The target is a bacterial protein with a UBC core domain, the fold known from ubiquitin-conjugating enzymes. The site spans several helices and neighbouring loops, mixing charged side chains with hydrophobic ones.

Target sequence: MRRQFNLPSDDEAYLNTLNLEWETVVEGGHWLIIRGYPIPDGYNHGKVDIAINISAGYPDTKLDMVYVYPHLSLRNGNGIGALSPHGLDGKTWQRWSRHRTPQNPWRPGIDDLSGHLILVDHWFERESRKVGA

The starting design is a 70-residue minibinder: SPSGVSPAELARRLERFRLQFERFLRLAAARKEARARGLDGNEDLVALSDRQIELFAKVFVGKLEAILAQ

In silico complex, binder last:
């Protein structure tokens, strides 16, 4: 289990409560990888690995987007927008280009990884609902 | 906490948690407002679905537990 850099102690304590394997990896940047992250119904998988780029000034600088492996697709055949491939950890990840809105901006020194994972959950849920369900 | 965190540091972490939780409550309230007006499918709203509210509550419980365990 790789720990190639340290997250803030609050983030590490929170991650440990998830009961999921997680790693920190240095590869063209600083990456948090969370293994077996559960996702809502409507996708081709029930859980995936996710990766998050930890920006150099975090938590003063924002977290953004999510990287998914293996790729997700909707079981109803509809497309998922704004995806691109990204090489990481010897695999090709599916990058979800999703961002905070003006109604929920990043607050330097206040917002953190747990708040970002709420957005990640929101993006997965919202995408599964858009398909005329 | 005598085992790892000073009272001042604990208070700082709890205030940060409070600010994060307050943002969540505003987002949850906005979602309830949009749903009451028939707008809950609007992609421009940063509002949580019922399922997301449940998942978020679990995240906040876990975060509070992590803060208190230190």
């Amino acid at each position: 289990m790789r720990r190639q850099f340290n997250l803030p102690s609050d983030d590490e304590a929170y991650l440990n409560t998830l009961n999921l394997e997680w790693e920190t990896v240095v590869e063209g940047g600083h990456w948090l990888i969370i293994r077996g992250y559960p996702i809502p119904d409507g996708y081709n998988h029930g859980k995936v690995d996710i990766a998050i780029n930890i920006s150099a000034g975090y938590p003063d600088t924002k977290l953004d987007m999510v990287y998914v492996y293996p790729h997700l697709s909707l079981r109803n055949g509809n497309g998922i927008g704004a995806l691109s491939p990204h090489g990481l950890d010897g695999k090709t990840w599916q990058r979800w280009s999703r961002h905070r809105t003006p109604q929920n901006p990043w607050r330097p020194g206040i917002d953190d990884l747990s708040g970002h994972l709420i957005l990640v959950d929101h993006w997965f849920e919202r995408e599964s609902r858009k398909v005329g369900a | 906490s005598p085992s790892g965190v000073s009272p001042a540091e604990l208070a700082r972490r709890l205030e940060r948690f409070r600010l994060q939780f307050e943002r969540f409550l505003r987002l949850a309230a906005a979602r309830k407002e949009a749903r009451a007006r028939g707008l809950d499918g609007n992609e421009d709203l940063v509002a949580l679905s019922d399922r997301q509210i449940e998942l978020f509550a679990k995240v906040f419980v876990g975060k509070l537990e992590a803060i208190l365990a230190q």

All the structures and binding outcomes here are computed, and none is measured. Each variant is made from the running best and compared with it.

How would you characterise the impact of L19Y on the bound state?

Prediction: The bound state is greatly destabilised. Leu19, in the binder's first helix, rests against target Ile110 while its backbone hydrogen-bonds to Arg107. Tyrosine may be too bulky here, though the variant yields no reliable bound structure to check.

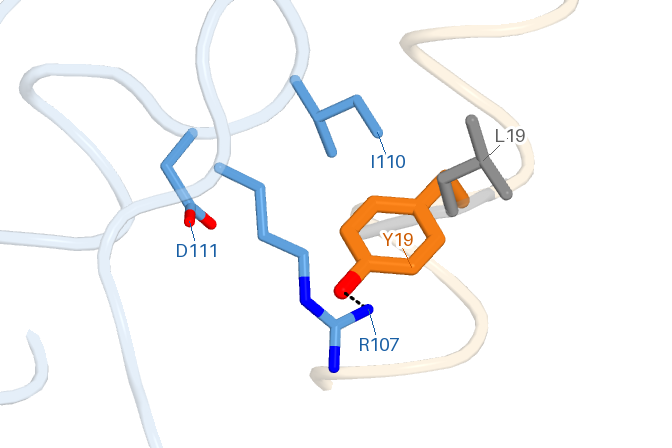
L19Y beside target Arg107, Ile110 and Asp111, with the old side chain gray, the new one orange and target residues blue. Only one of the repeated predictions is pictured each time, with dashes for its possible hydrogen bonds; some don't hold up in repeat predictions, and the text doesn't count them.

R16A: keep or toss, binding-wise?

Prediction: Toss; modelled binding is far worse. Arg16, also in the first helix, forms salt bridges with target Asp10 and Asp112 and hydrogen-bonds to the backbone of Gly109 and Ile110. Alanine's methyl group can do neither, which probably explains why the binder can no longer be placed with confidence.

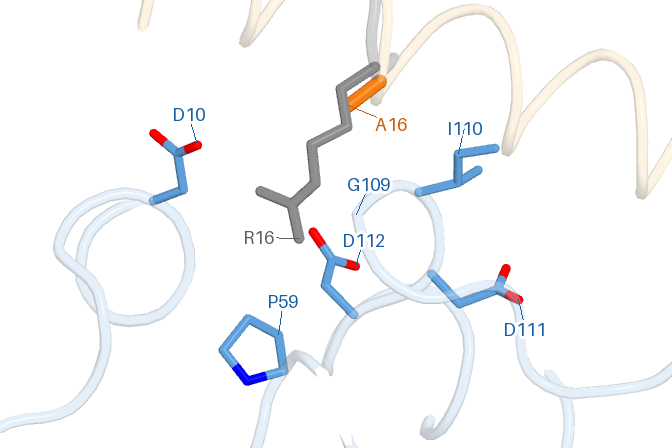
R16A with target Asp10, Gly109, Ile110 and Asp112.

For binding to the target, is the Q52V/V59R variant an upgrade or a downgrade?

Prediction: An upgrade, and the new running best. In the binder's second helix, Val52 gives up glutamine's hydrogen bond to target His122 but still touches Glu125. Where Val59 lay against target Tyr14 and Ile118, Arg59 meets Tyr14 and Leu18, hydrogen-bonds to Tyr37 and pairs with Asp121. A long stem and charged tip seem suited to this mixed surface, although the mutations share the credit.

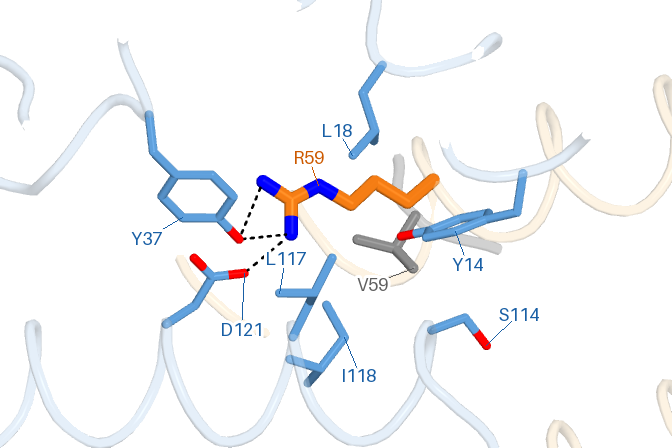
V59R among target Tyr14, Leu18, Tyr37, Ile118 and Asp121.

In the computational model, does A47V tighten or loosen the complex?

Prediction: It tightens the modelled complex and is carried forward. Ala47, in the binder's loop, touches target Arg126, whereas valine only grazes His122. That hardly explains the gain. The loop may settle differently, since binder Glu43 gains a backbone hydrogen bond to target Arg126, and binder Val46 reaches target Asn104.

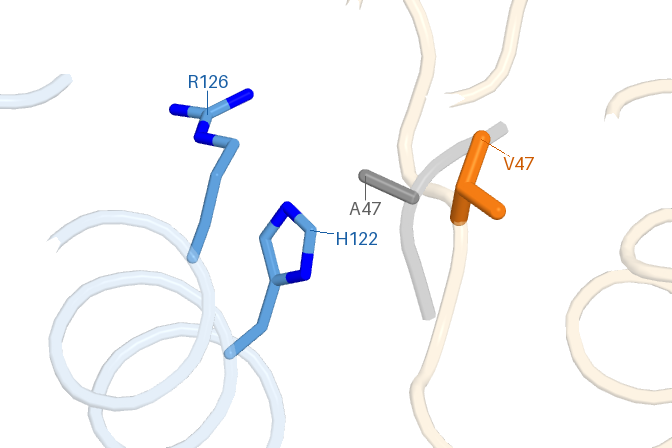
A47V near target His122 and Arg126.

What does L48V mean for target engagement?

Prediction: Probably weaker engagement, so leucine stays. From the binder's loop, Leu48 nestles against target Ile118 and His122. Valine appears too short, keeping only a faint contact with His122, and the loop loses backbone hydrogen bonds to target Thr101 and Arg126.

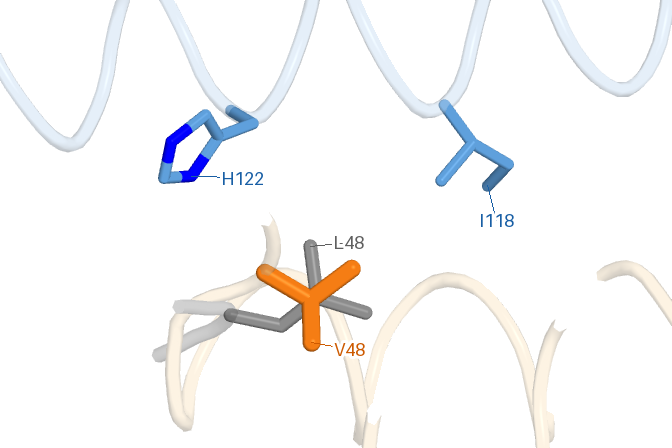
L48V beside target Ile118 and His122.

How does R23L affect the bound state?

Prediction: It is strongly destabilised. Despite nearby positive charges on target Arg100 and Arg107, the binder's first-helix Arg23 hydrogen-bonds to target Asn104 and the Pro105 backbone. Leucine keeps only the packing against Arg107, and binder Leu19 loses its backbone hydrogen bond too. The missing polar contacts are the likely cost.

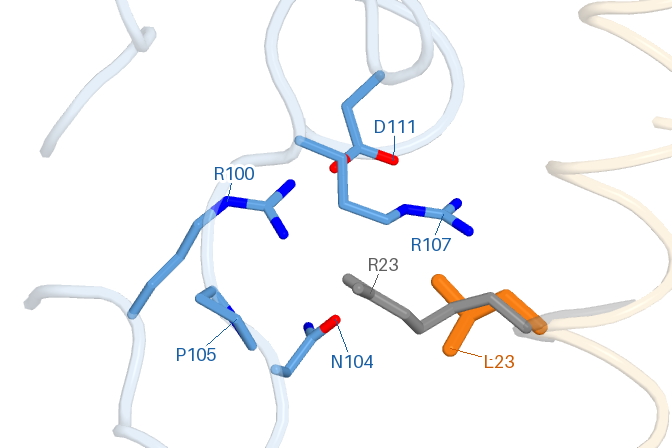
R23L with target Arg100, Asn104, Pro105 and Arg107.

R31S/D44S: keep or toss?

Prediction: Keep; computed binding improves, making this the running best. Binder position 31, in the first helix, has no lasting target contact before or after. In the binder's loop, Asp44's backbone hydrogen bond to target Thr101 gives way to a light touch on Thr101 and Gln103. The benefit may be indirect: binder Arg51 gains a salt bridge to target Asp121, and binder Val46 now meets Thr101.

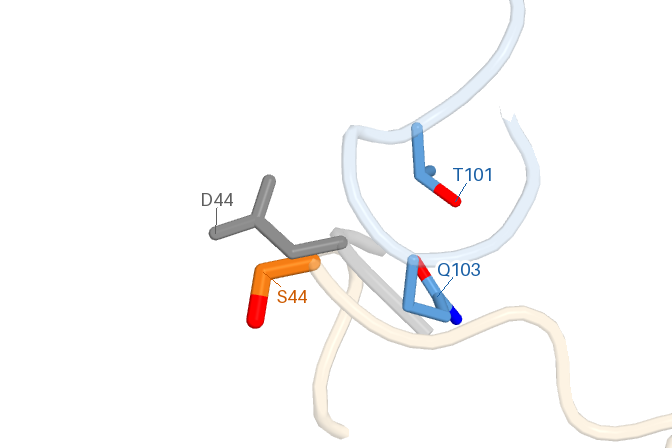
D44S near target Thr101 and Gln103.

Is L27V/R59M an upgrade or a downgrade for binding?

Prediction: A downgrade. Binder position 27, in the first helix, just brushes target Asn104 either way. Met59 lies against target Tyr14 and Ser114 but lacks arginine's bonds to Tyr37 and Asp121. That loss is the likelier cause, though the pair does not isolate it.

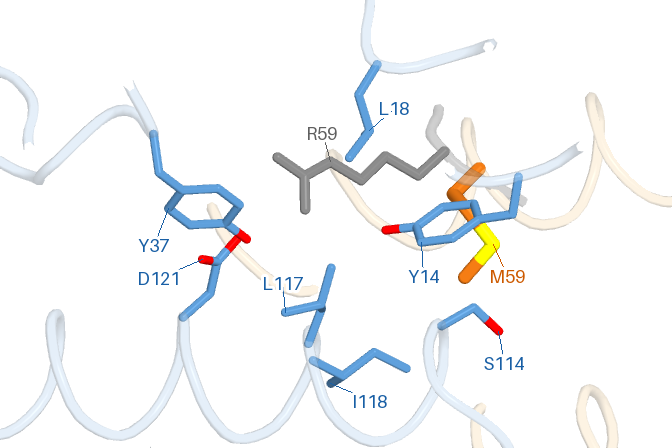
R59M among target Tyr14, Tyr37, Ser114 and Asp121.

Does L19A/R23N tighten or loosen the modelled complex?

Prediction: Neither; it is about the same, and the running best stands. Binder Ala19 loses contact with target Ile110 but keeps the backbone bond to Arg107. Binder Asn23 drops arginine's links to target Pro105 and Asp111 yet still hydrogen-bonds to Asn104. Set beside R23L, this suggests that hydrogen bonding matters more than charge at position 23.

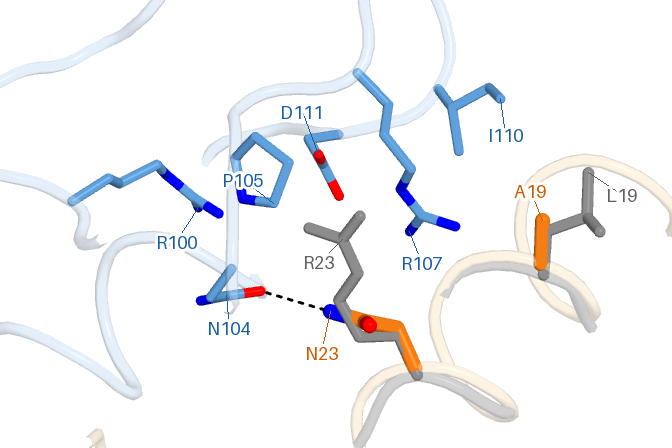
L19A/R23N with target Asn104, Pro105, Arg107, Ile110 and Asp111.

What is the consequence of F56Y/R59F for target engagement?

Prediction: Probably weaker engagement. The binder's second-helix Phe56 sits on target Leu117, Ile118 and Asp121, and tyrosine adds hydrogen bonds to Tyr14, Asp121 and the Leu117 backbone. But Phe59, like methionine, contacts target Tyr14 and Ser114 without arginine's polar bonds. Binder Arg13 also lets go of target Ser9 and Asp10.

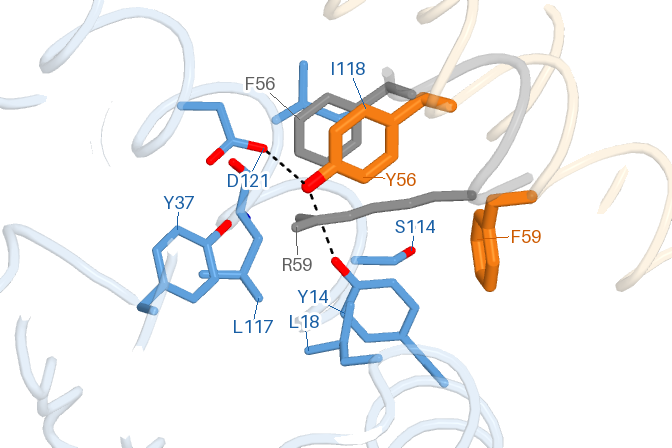
F56Y/R59F among target Tyr14, Tyr37, Leu117, Ile118 and Asp121.

How would you describe the effect of V46L on the bound state?

Prediction: It is essentially unaltered, so valine stays. Either side chain in this binder loop position touches target Leu119 and His122, with leucine trading Thr101 for Asn104. There seems to be room for an extra carbon, but no reward.

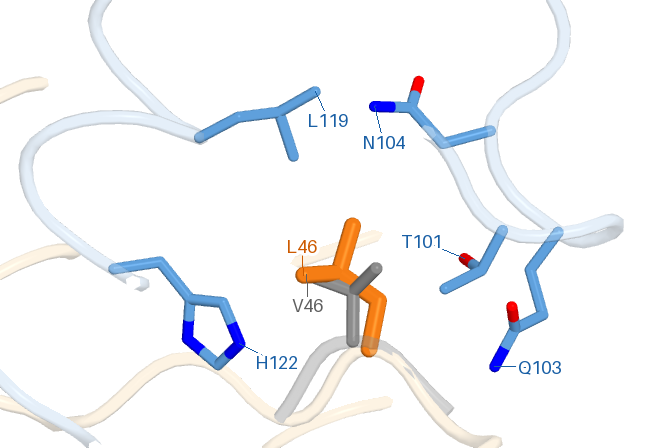
V46L beside target Thr101, Asn104, Leu119 and His122.

L27F/V52K: keep or toss, binding-wise?

Prediction: Toss; expected binding worsens. Binder Phe27 reaches target Asn104 and Ile118, while binder Lys52 retains valine's contacts with target Asp121 and Glu125 and adds a salt bridge to Asp121. These gains leave the decline unexplained, although binder Arg13 and Val46 both lose contacts elsewhere.

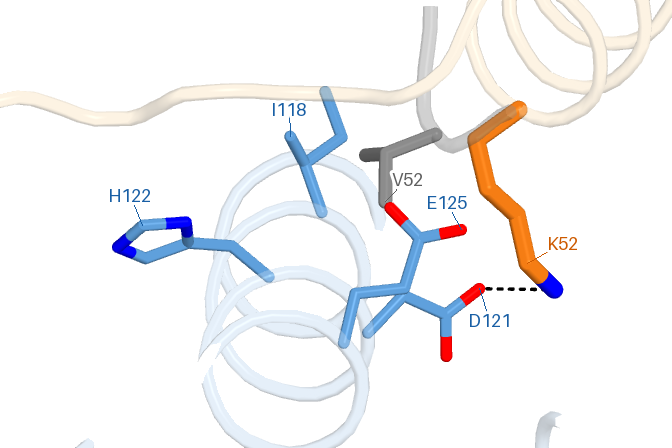
V52K with target Ile118, Asp121, His122 and Glu125.

For binding, is F56Y alone an upgrade or a downgrade?

Prediction: Neither; a sideways move that is not carried forward. Tyrosine preserves phenylalanine's packing and hydrogen-bonds to target Tyr37, Asp121 and the Leu117 backbone, while binder Arg51 loses its bridge to Asp121. These changes may cancel out. The result also points to R59F as the liability in F56Y/R59F.

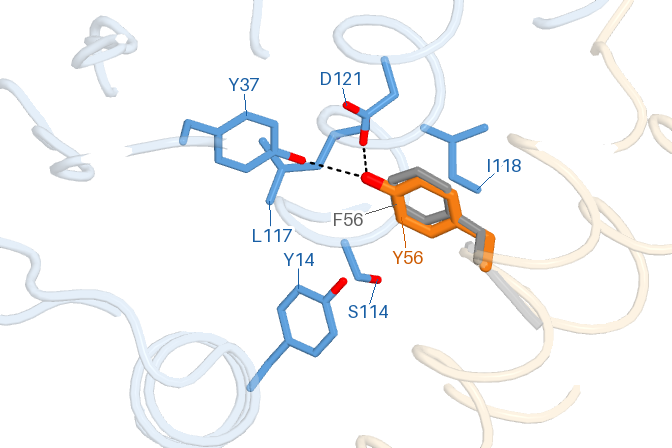
F56Y among target Tyr37, Leu117, Ile118 and Asp121.

In the model, does L45Y/F56E tighten or loosen the complex?

Prediction: Neither appreciably, and the running best holds. In the binder's loop, Tyr45 leans on target Gln103, which leucine only skimmed. Binder Glu56 still touches target Ile118 but brings a negative charge close to Asp121. That looks unfavourable, so Tyr45 may be compensating.

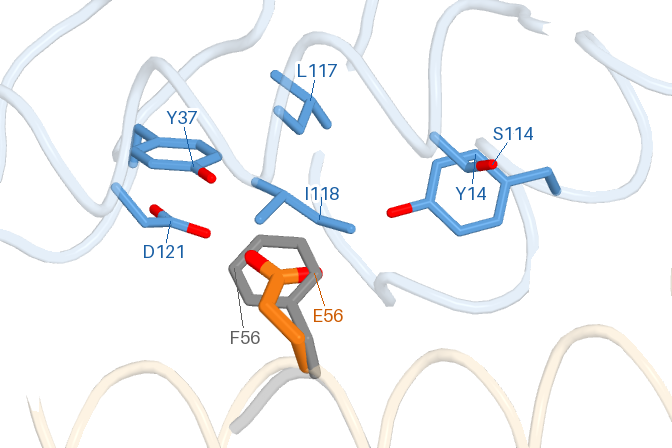
F56E near target Leu117, Ile118 and Asp121.

What would R13G/R16S do to target engagement?

Prediction: Probably much weaker engagement. The binder's first-helix Arg13 hydrogen-bonds to target Ser9 and pairs with Asp10, and glycine loses both bonds. Binder Ser16 retains only a hydrogen bond to the target's Ile110 backbone. Together with R16A, this suggests that the acidic patch needs a long, positively charged partner.

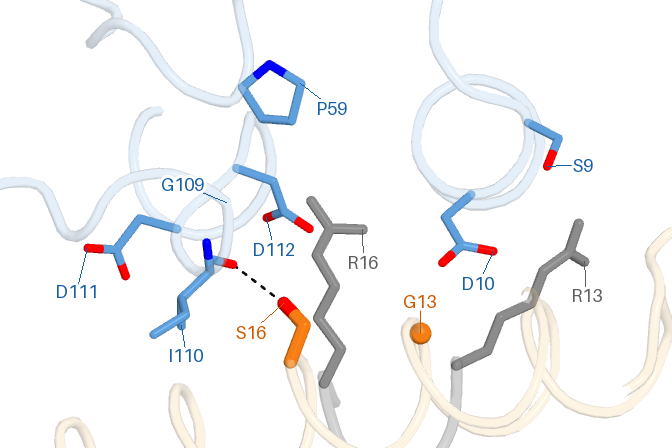
R13G/R16S with target Ser9, Asp10, Ile110 and Asp112.

How does the bound state respond to L19A/F56L?

Prediction: It is destabilised. Binder Ala19 again gives up target Ile110, while binder Leu56 holds target Ile118 but loses Leu117 and Asp121. Binder Arg51 also loses its bridge to Asp121. Both positions tolerate substitutions in other variants, so the combined loss of packing may be responsible.

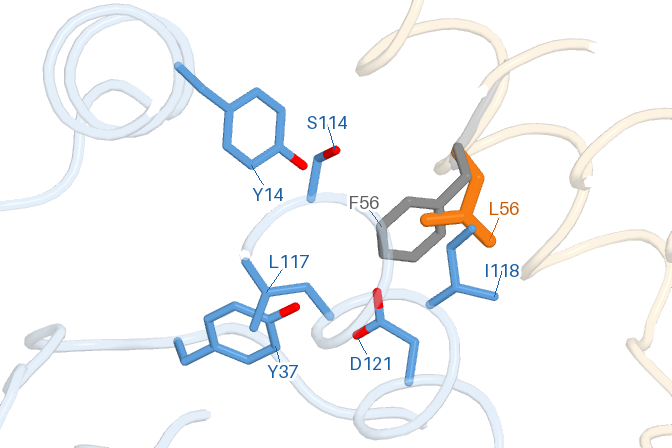
F56L beside target Leu117, Ile118 and Asp121.

The best design overall carries R31S/D44S/A47V/Q52V/V59R. Its interface is modelled with confidence, and its predicted binding is far better than the starting design's.

Final sequence: SPSGVSPAELARRLERFRLQFERFLRLAAASKEARARGLDGNESLVVLSDRVIELFAKRFVGKLEAILAQ

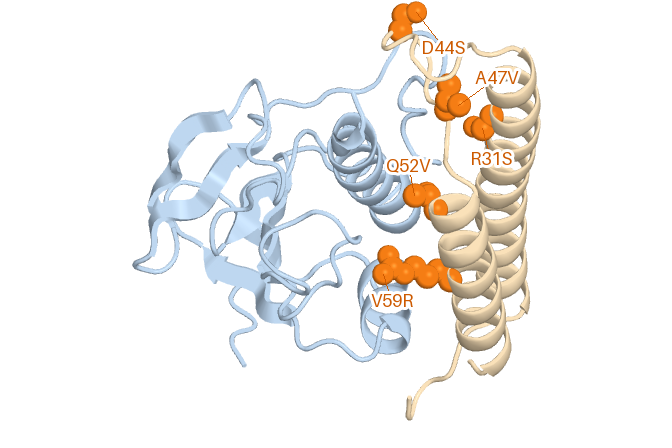
The final complex, with the target pale blue, the binder pale orange and side chains that differ from the start as orange spheres.

So what does this target want? On the binder's first helix, the predictions favour Arg16 facing target Asp10 and Asp112, with Arg13 alongside. They also favour a hydrogen-bonding side chain at position 23 for target Asn104, and leucine over bulky tyrosine at 19.

In the binder's loop, they favour valine at 47, a full-length leucine at 48 against target Ile118 and His122, and either residue at 46. On the second helix, Val52 works with Arg59, which reaches target Tyr37 and Asp121, while phenylalanine or tyrosine at 56 covers target Leu117 and Ile118.

The predictions argue against shortening binder Arg16 or Leu48, and against purely hydrophobic side chains at 23 or 59. Extra polar contacts at 52 or 56 bring no predicted gain in the variants tried.